# A nanobody against a phage portal protein

The target was a phage portal protein, or possibly one domain of it. Portal proteins form the channel through which DNA enters and leaves a phage capsid.

Target sequence: MIQVYEYNHQNELVRPIEVFERDEEGNYVIPDQCTTIAPPNNPSFYKAAFDVEKQQWYESATQEYIDSLKPAPLPLSDIELLKKQNALLSKQLTQLLAMQTGGTLE

The binder was a nanobody of 118 residues, starting from this sequence: QVQLVESGGGLVQAGGSLRLSCAASRSVFSINYMGWYRQAPGKQRELVADILRDGTTRYADSVKGRFTIARDNAKNTAYLQMNSLKPEDTAVYYCNALVYEPGQGFLWGQGTQVTVSS

Folding the sequences together gives this model.
């Protein structure tokens, strides 16, 4: 048997299909809308589609589709919030110190 | 990199039930296709059931009415509920998935043994 790859009417990859049937010449009988060409693994596509004329898989995902797969950004962690607070406090302390040294000079 | 981890196999009496699970070893963007295959000694590997992200399912004739495939898209996990098990269901069961992430593609699990005694 061989493994082939089914694509839908929009040429998008659907699923693997195992083929056992052979014709009288010993060639595997490949179903309609299937290819023996495996989609690439490195890098793989976000939304693989098959170009029947070129016999190649290509990336058919839009940037919008790709963005929809990514998780939402997490809120700032407690560490990141503390870093921002420390930076603000350090700036304020420096300003207060400058006022003190300026006030103590004759 | 990403691995598929099967669990839930074991020894069971005929007429019993088992539930197999297949999950990715780490969080991934998405898994579109998930399927269960099995191979008994001396036989070719065969499809048992598969499921797409939209819930579309396919079953081998030999398991229709006895096995149910389901998936949890949030956990990227597939489940195979096997009821009314028969000795002829004895096989190594493999998970197969199409992982939509650069560098992954189609992956196979290591397999889990299911043995049904009469």
């Amino acid at each position: 048997m061989i493994q082939v790859y089914e694509y839908n009417h929009q040429n998008e990859l659907v699923r693997p299909i195992e083929v056992f049937e052979r014709d009288e010449e010993g060639n595997y009988v490949i179903p309609d809308q299937c290819t023996t060409i495996a989609p690439p693994n490195n890098p793989s596509f976000y939304k693989a589609a098959f170009d029947v004329e070129k016999q190649q898989w290509y990336e058919s995902a839009t940037q919008e589709y790709i963005d929809s797969l990514k998780p939402a950004p997490l809120p700032l962690s407690d560490i990141e919030l503390l870093k921002k607070q420390n930076a603000l406090l350090s700036k304020q302390l420096t300003q207060l110190l400058a006022m003190q040294t300026g006030g103590t000079l004759e | 990199q990403v691995q598929l981890v099967e669990s839930g196999g074991g020894l069971v009496q005929a007429g019993g039930s088992l539930r197999l699970s297949c999950a990715a070893s780490r969080s991934v963007f998405s898994i579109n296709y998930m399927g269960w295959y099995r191979q008994a000694p001396g036989k070719q590997r065969e499809l048992v059931a598969d499921i797409l992200r939209d819930g579309t399912t396919r079953y081998a004739d030999s398991v229709k009415g006895r096995f149910t495939i389901a998936r949890d898209n949030a956990k990227n996990t597939a489940y195979l509920q096997m009821n009314s098990l028969k000795p002829e269901d004895t096989a190594v069961y493999y998970c197969n998935a199409l992982v939509y992430e650069p560098g992954q593609g189609f992956l196979w699990g290591q397999g889990t043994q299911v043995t049904v005694s009469s």

The target site comprised strand residues Tyr5, Val14 to Glu18 and Ala48, loop residues including Leu13 and much of Pro39 to Lys47, and helical Tyr65 and Leu69. Numbering runs sequentially along each chain and follows no antibody scheme.

All structures and binding effects here were inferred by computation, and none was observed experimentally. Each variant was made from, and compared with, the template, meaning the leading design at that point.

## The three CDR loops

The first variant had tryptophan in place of Leu52 in CDR2 and methionine in place of Phe106 in CDR3. The starting design had no reliable pose, so neither old residue had assignable contacts. The variant was predicted to engage the target less strongly than the template did. It also lacked a reliable pose, leaving the loss unexplained.

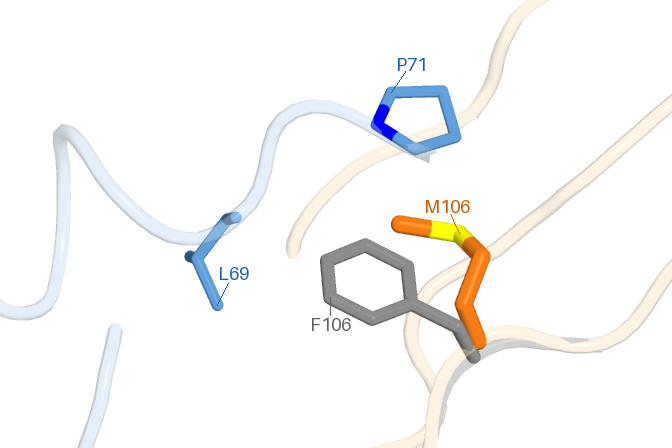
Methionine in place of Phe106 with target Leu69 and Pro71, the old binder laid onto the new pose (old side chain gray, new one orange, target residues blue). Each close-up shows one of several predicted models, with close polar atoms joined by dashes; a bond that most other predictions lack is treated as absent in the text.

Next came arginine in place of Tyr33 in CDR1 and leucine in place of Glu101 in CDR3, both without known partners. The pair was computed to be affinity-reducing. It made the binder more positive, but no dependable pose linked that to the result.

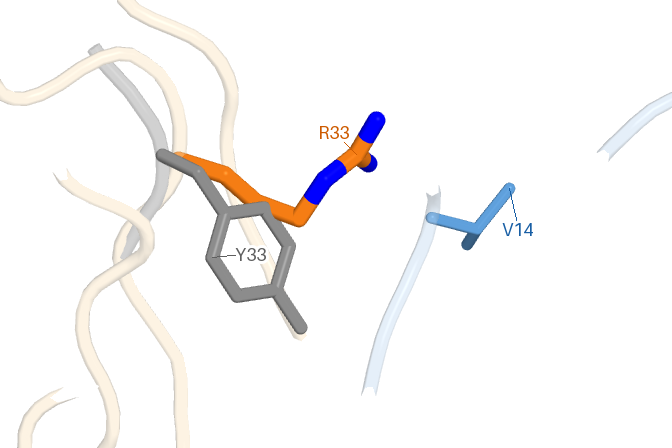
Arginine in place of Tyr33 with target Val14, the old binder laid onto the new pose.

Lysine in place of Pro102 exchanged a rigid CDR3 residue for a flexible, charged one. The predicted outcome was no real change in binding, and the pose remained uncertain.

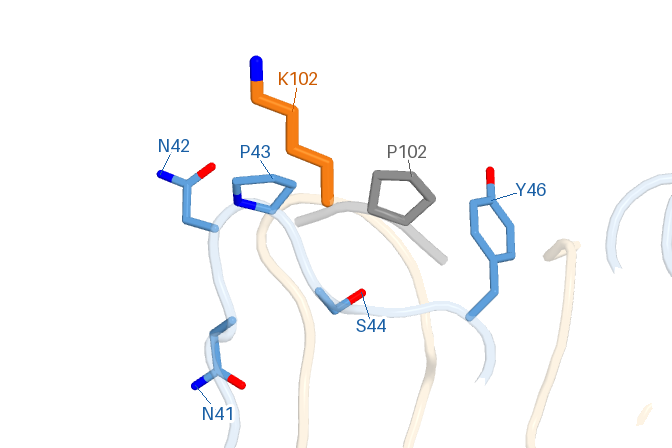
Lysine in place of Pro102 with target Asn41 to Ser44 and Tyr46.

With leucine in place of Phe29, CDR1 gave up an aromatic ring. Modelled binding strength persisted at about the template's level, still without a settled pose.

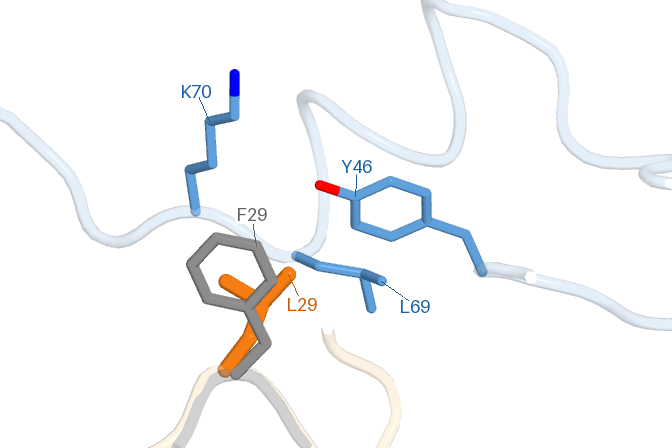
Leucine in place of Phe29 with target Tyr46, Leu69 and Lys70.

Proline in place of Arg58 in CDR2 came with isoleucine in place of Leu98 in CDR3. This variant was expected to engage the target less strongly than the template. Both replacements restrict the backbone, but neither could be singled out, and no contacts could be assigned.

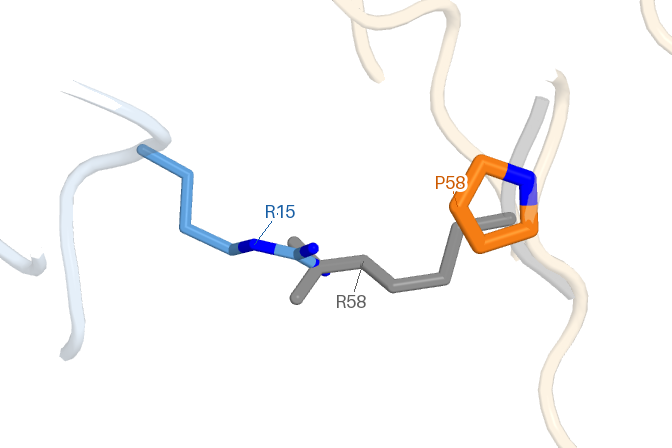
Proline in place of Arg58 with target Arg15, the old binder laid onto the new pose.

Another variant combined phenylalanine in place of Leu52 with alanine in place of Pro102. The prediction classed it as affinity-reducing, with no trustworthy pose to show why.

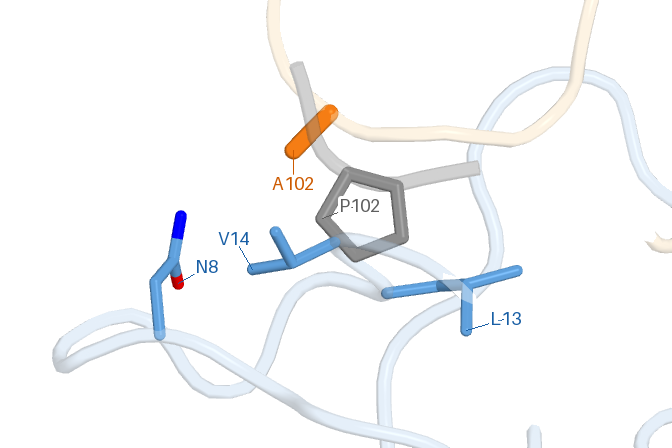
Alanine in place of Pro102 with target Asn8, Leu13 and Val14, the old binder laid onto the new pose.

Tryptophan in place of Phe106 enlarged a CDR3 ring. The computed outcome was a loss of binding, and the binder's position stayed unresolved.

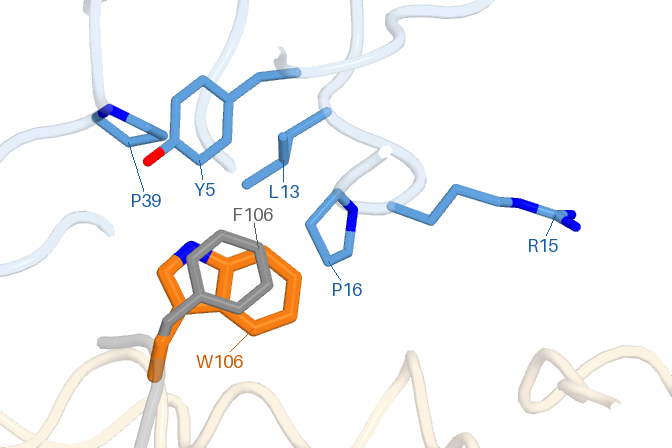
Tryptophan in place of Phe106 with target Tyr5, Leu13, Arg15, Pro16 and Pro39.

Tryptophan in place of Leu52 was then tested alone. Predicted binding strength shrank. No reliable contacts emerged, but all three variants with an aromatic residue here had fared worse, suggesting a limit on bulk.

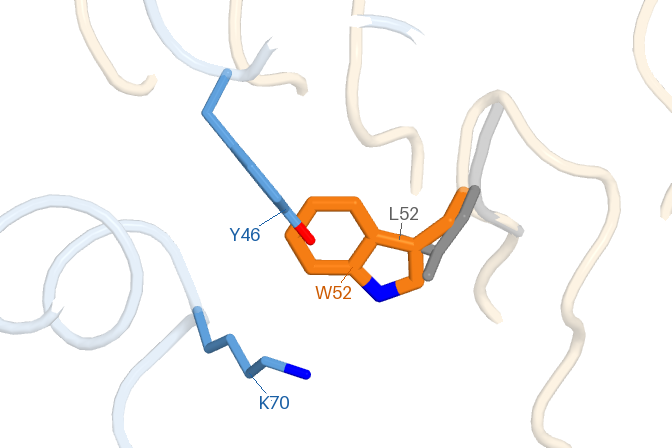
Tryptophan in place of Leu52 with target Tyr46 and Lys70, the old binder laid onto the new pose.

Isoleucine in place of Phe29 put a branched side chain into CDR1. The variant was modelled to engage the target about as strongly as the template did. Its pose was uncertain too, and the starting design remained the template.

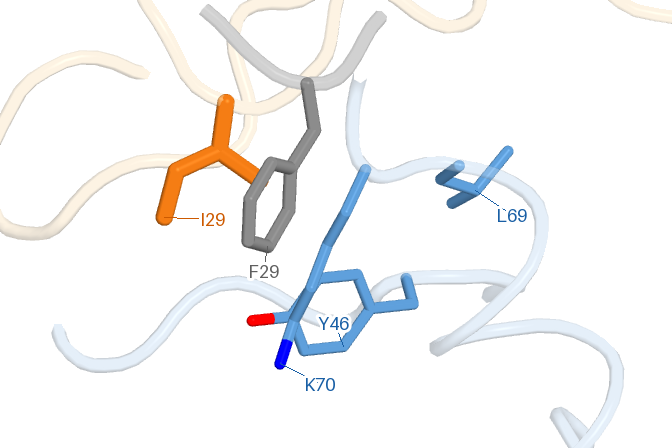
Isoleucine in place of Phe29 with target Tyr46, Leu69 and Lys70.

Tryptophan in place of Gly103 added a large ring to CDR3, where there had been no side chain and no assignable contact. The mutation was predicted to be strongly affinity-enhancing. A credible pose appeared, with Trp103 resting against target Tyr46. Contact between the two aromatic residues probably anchored the loop, and replacing glycine may also have stiffened it. This variant became the template.

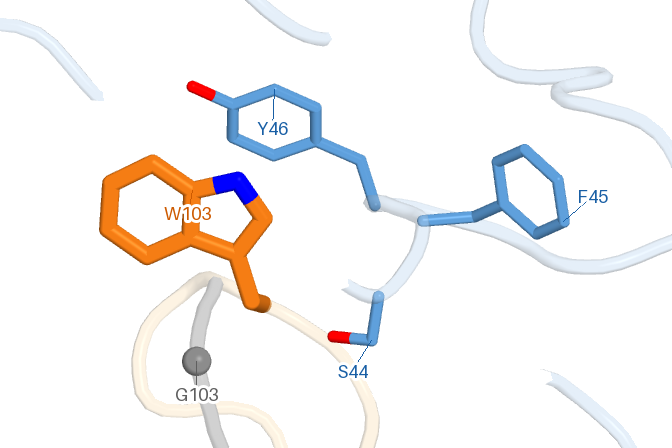
Tryptophan in place of Gly103 with target Ser44, Phe45 and Tyr46, the old binder laid onto the new pose.

## Around the target's Arg15 and Leu69

Leucine in place of Phe29 was paired with valine in place of Leu52. In the template, Phe29 lay against target Leu69, and Leu52 against target Val14 and Arg15. The predicted outcome was a large loss of binding. The pose became unreliable again, so no contacts could explain the loss, although trimming two hydrophobic side chains may have been too much for this template.

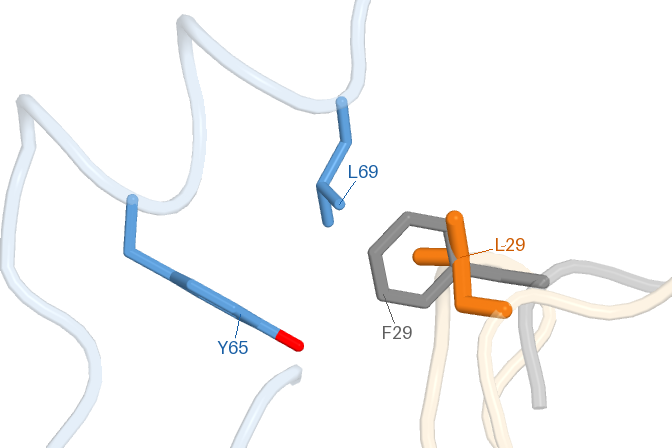
Leucine in place of Phe29 with target Tyr65 and Leu69.

Asparagine in place of Tyr33 came with lysine in place of Arg58. Tyr33 had packed against target Arg15 and Pro16. Arg58 had leaned on the same Arg15, despite their like charges, and hydrogen-bonded to the Pro16 backbone. Computed binding strength shrank.

The pose shifted, and Asn33 bonded to the backbone of target Val14, while Lys58 kept only the unfavorable closeness to Arg15. Binder Asn32, Tyr37 and Gln44 found new contacts, but Leu52 lost its packing on Arg15, and Pro102 and Gln104 lost contacts with the target loop. The flat groups of tyrosine and arginine may together have suited this strand better.

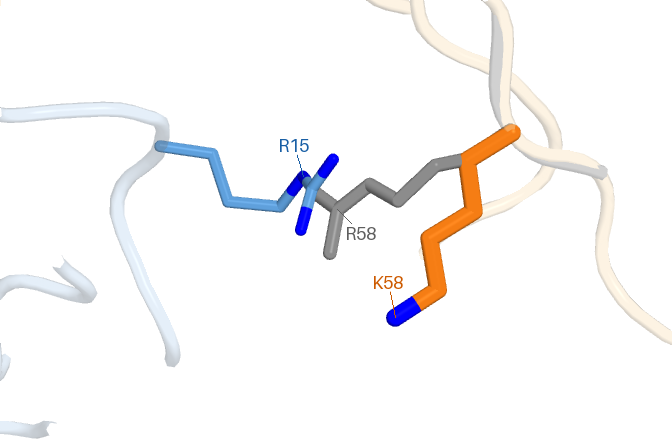
Lysine in place of Arg58 with target Arg15, the old binder laid onto the new pose.

Valine in place of Leu52 returned, now with lysine in place of Gly105 in CDR3. Leu52 had contacted target Val14 and Arg15, whereas Gly105 had only grazed target Asn41. The variant was predicted to engage the target more strongly than the template did. Val52 retained the Arg15 contact, Lys105 brushed target Asn41 and Ser44, and the backbone of binder Phe106 gained a hydrogen bond to Asn41. Better seating of CDR3 was a plausible cause, though the mutations were not separated. Both were carried forward.

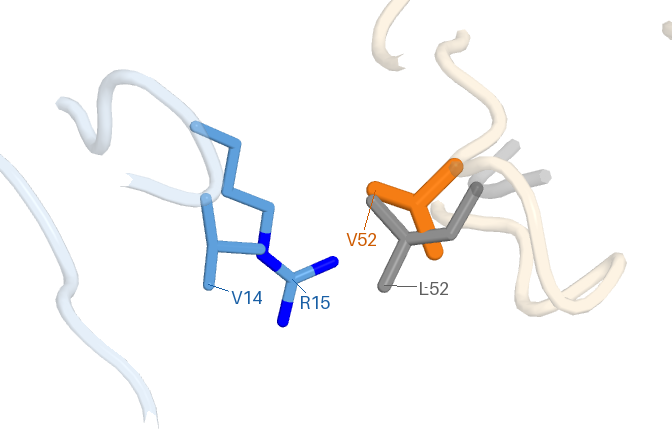
Valine in place of Leu52 with target Val14 and Arg15.

Leucine in place of Phe29 was next combined with glycine in place of Glu101. Phe29 had rested on target Leu69, and Glu101 had no steady partner. The pair was computed to be affinity-enhancing. Leu29 kept the Leu69 contact and Gly101 made no stable one, but binder Trp103 now reached target Ser44 and Gln104 packed against target Ala48. Glycine may have let CDR3 settle closer, although neither mutation could be credited alone.

Both entered the template. Leu29 and Val52, predicted to bind poorly together earlier, thus coexisted once CDR3 had changed.

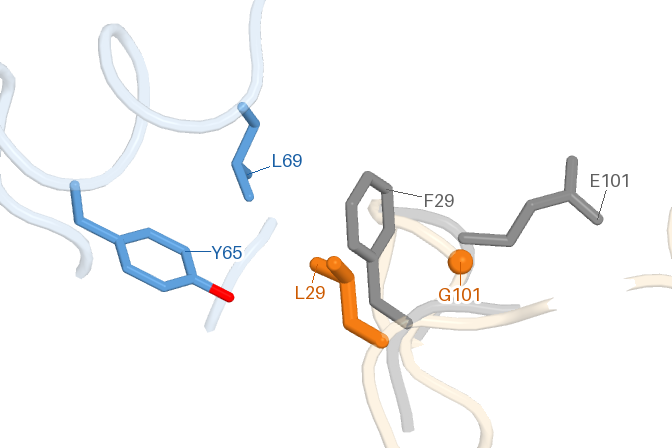
Leucine in place of Phe29 and glycine in place of Glu101, with target Tyr65 and Leu69.

## Around the target's Tyr46 and Pro16

Glutamine in place of Trp103 removed the ring that covered target Ser44, Phe45 and Tyr46. The modelled outcome was a large loss of binding. Gln103 still touched Phe45 and Tyr46 and hydrogen-bonded to the Ser44 backbone, but binder Gln104 lost its packing against target Ala48. Since glycine had also done far worse than tryptophan, this position seemed to need a broad aromatic surface that a hydrogen bond could not replace.

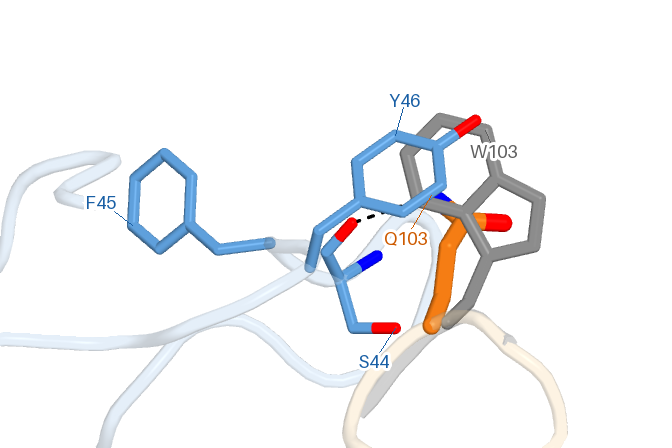
Glutamine in place of Trp103 with target Ser44, Phe45 and Tyr46.

Glutamate in place of Gln104 changed charge while preserving shape. Gln104 had bonded through its backbone to target Ser44 and the Phe45 backbone, and had both packed against target Ala48 and bonded to its backbone. Predicted binding strength shrank sharply.

Glu104 kept those hydrogen bonds but packed against target Leu13 instead of Ala48. Binder Phe106 gained contact with target Pro39, while Trp103 lost Ser44. These small shifts hardly explained so large a drop, which more likely reflected the cost of partly burying a charge without a salt bridge.

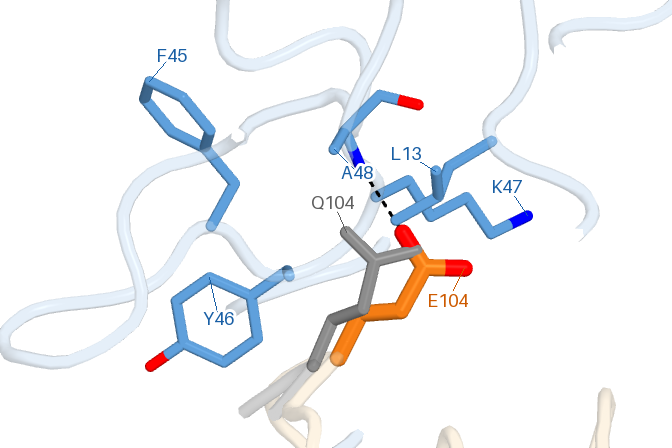
Glutamate in place of Gln104 with target Leu13 and Phe45 to Ala48.

Tryptophan in place of Tyr33 accompanied valine in place of Pro102. Tyr33 had lain on target Arg15 and Pro16, and Pro102 on target Tyr46 and Leu69. The variant was expected to engage the target far less strongly than the template. Trp33 kept both partners and binder Tyr37 reached target Glu18, but Val102 only skimmed Tyr46 and Leu69, and the bond from binder Phe106 to target Asn41 disappeared. CDR3 had apparently loosened, through the missing proline, the larger ring at 33, or both.

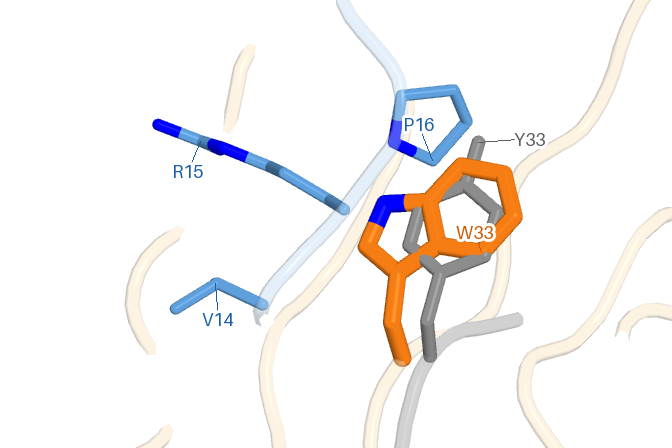
Tryptophan in place of Tyr33 with target Val14, Arg15 and Pro16.

## Binder positions 52 and 106

Leucine in place of Val52, a reversion, came with tyrosine in place of Phe106. Val52 had touched target Arg15. Phe106 had nestled against target Tyr5, Leu13 and Pro16, with its backbone bonded to target Asn41. The prediction marked the pair as strongly affinity-reducing, and no reliable pose remained. Leu52 had been compatible with an earlier pose, so a hydroxyl in this largely nonpolar patch was a plausible but unproven cause.

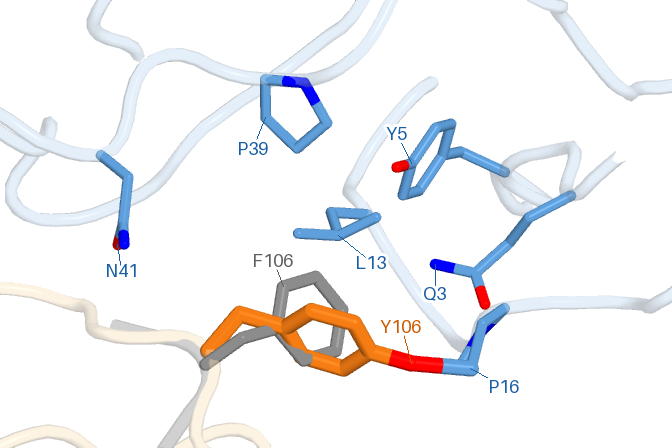
Tyrosine in place of Phe106 with target Gln3, Tyr5, Leu13, Pro16, Pro39 and Asn41.

Tryptophan in place of Phe106 was retested on the current template, where the old ring had those same partners. The computed outcome was a large loss of binding. Trp106 kept Leu13, Pro16 and the Asn41 bond but traded target Tyr5 for Arg15, and binder Lys105 gained a bond to the Asn41 backbone. The larger ring probably fitted the patch poorly. Every variant that replaced Phe106 had fared worse than its template.

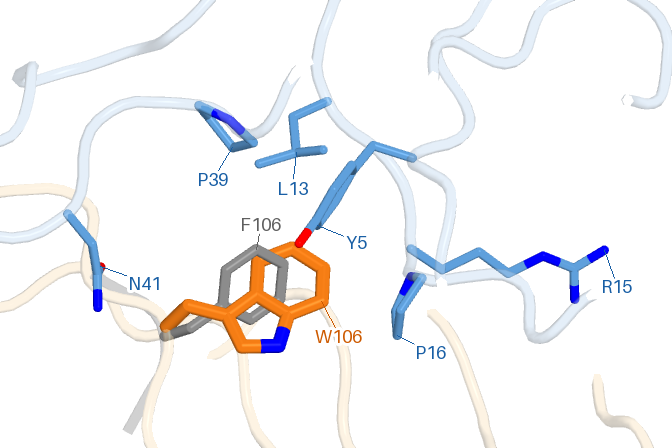
Tryptophan in place of Phe106 with target Tyr5, Leu13, Arg15, Pro16, Pro39 and Asn41.

## What the target wanted from a binder

The best design carried five mutations, giving Leu29, Val52, Gly101, Trp103 and Lys105. It had a confidently modelled interface and was predicted to bind far better than the start.

Final sequence: QVQLVESGGGLVQAGGSLRLSCAASRSVLSINYMGWYRQAPGKQRELVADIVRDGTTRYADSVKGRFTIARDNAKNTAYLQMNSLKPEDTAVYYCNALVYGPWQKFLWGQGTQVTVSS

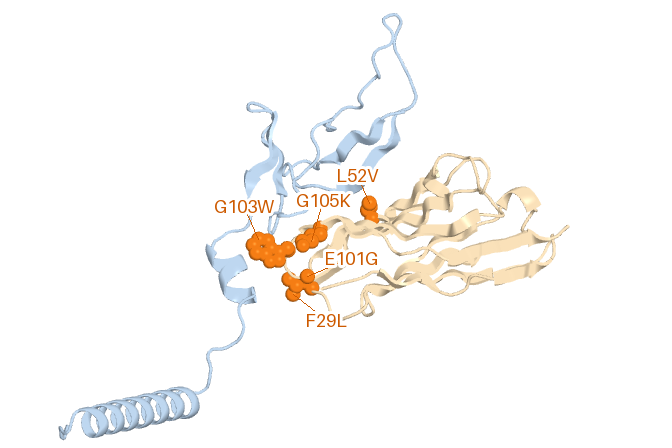
The final complex, with the target pale blue, the binder pale orange and side chains that differ from the start as orange spheres.

The predictions favored an interface carried by CDR3. Single mutations supported three binder residues most clearly: a large aromatic Trp103 against target Ser44 to Tyr46, a neutral Gln104 bonding along that loop and to Ala48, and a nonpolar Phe106 against target Tyr5, Leu13 and Pro16. In the final model, binder Pro102 also contacted target Tyr46 and Leu69, Leu98 met target Leu13, and Lys105 hydrogen-bonded to target Asn42.

With weaker evidence, from paired mutations, the predictions favored glycine at binder position 101, Tyr33 and Arg58 along target Arg15 and Pro16, and modest aliphatic side chains at 29 and 52, facing target Leu69 and Arg15. They disfavored glycine or glutamine at 103, a negative charge at 104, a larger ring at 106 and aromatic bulk at 52.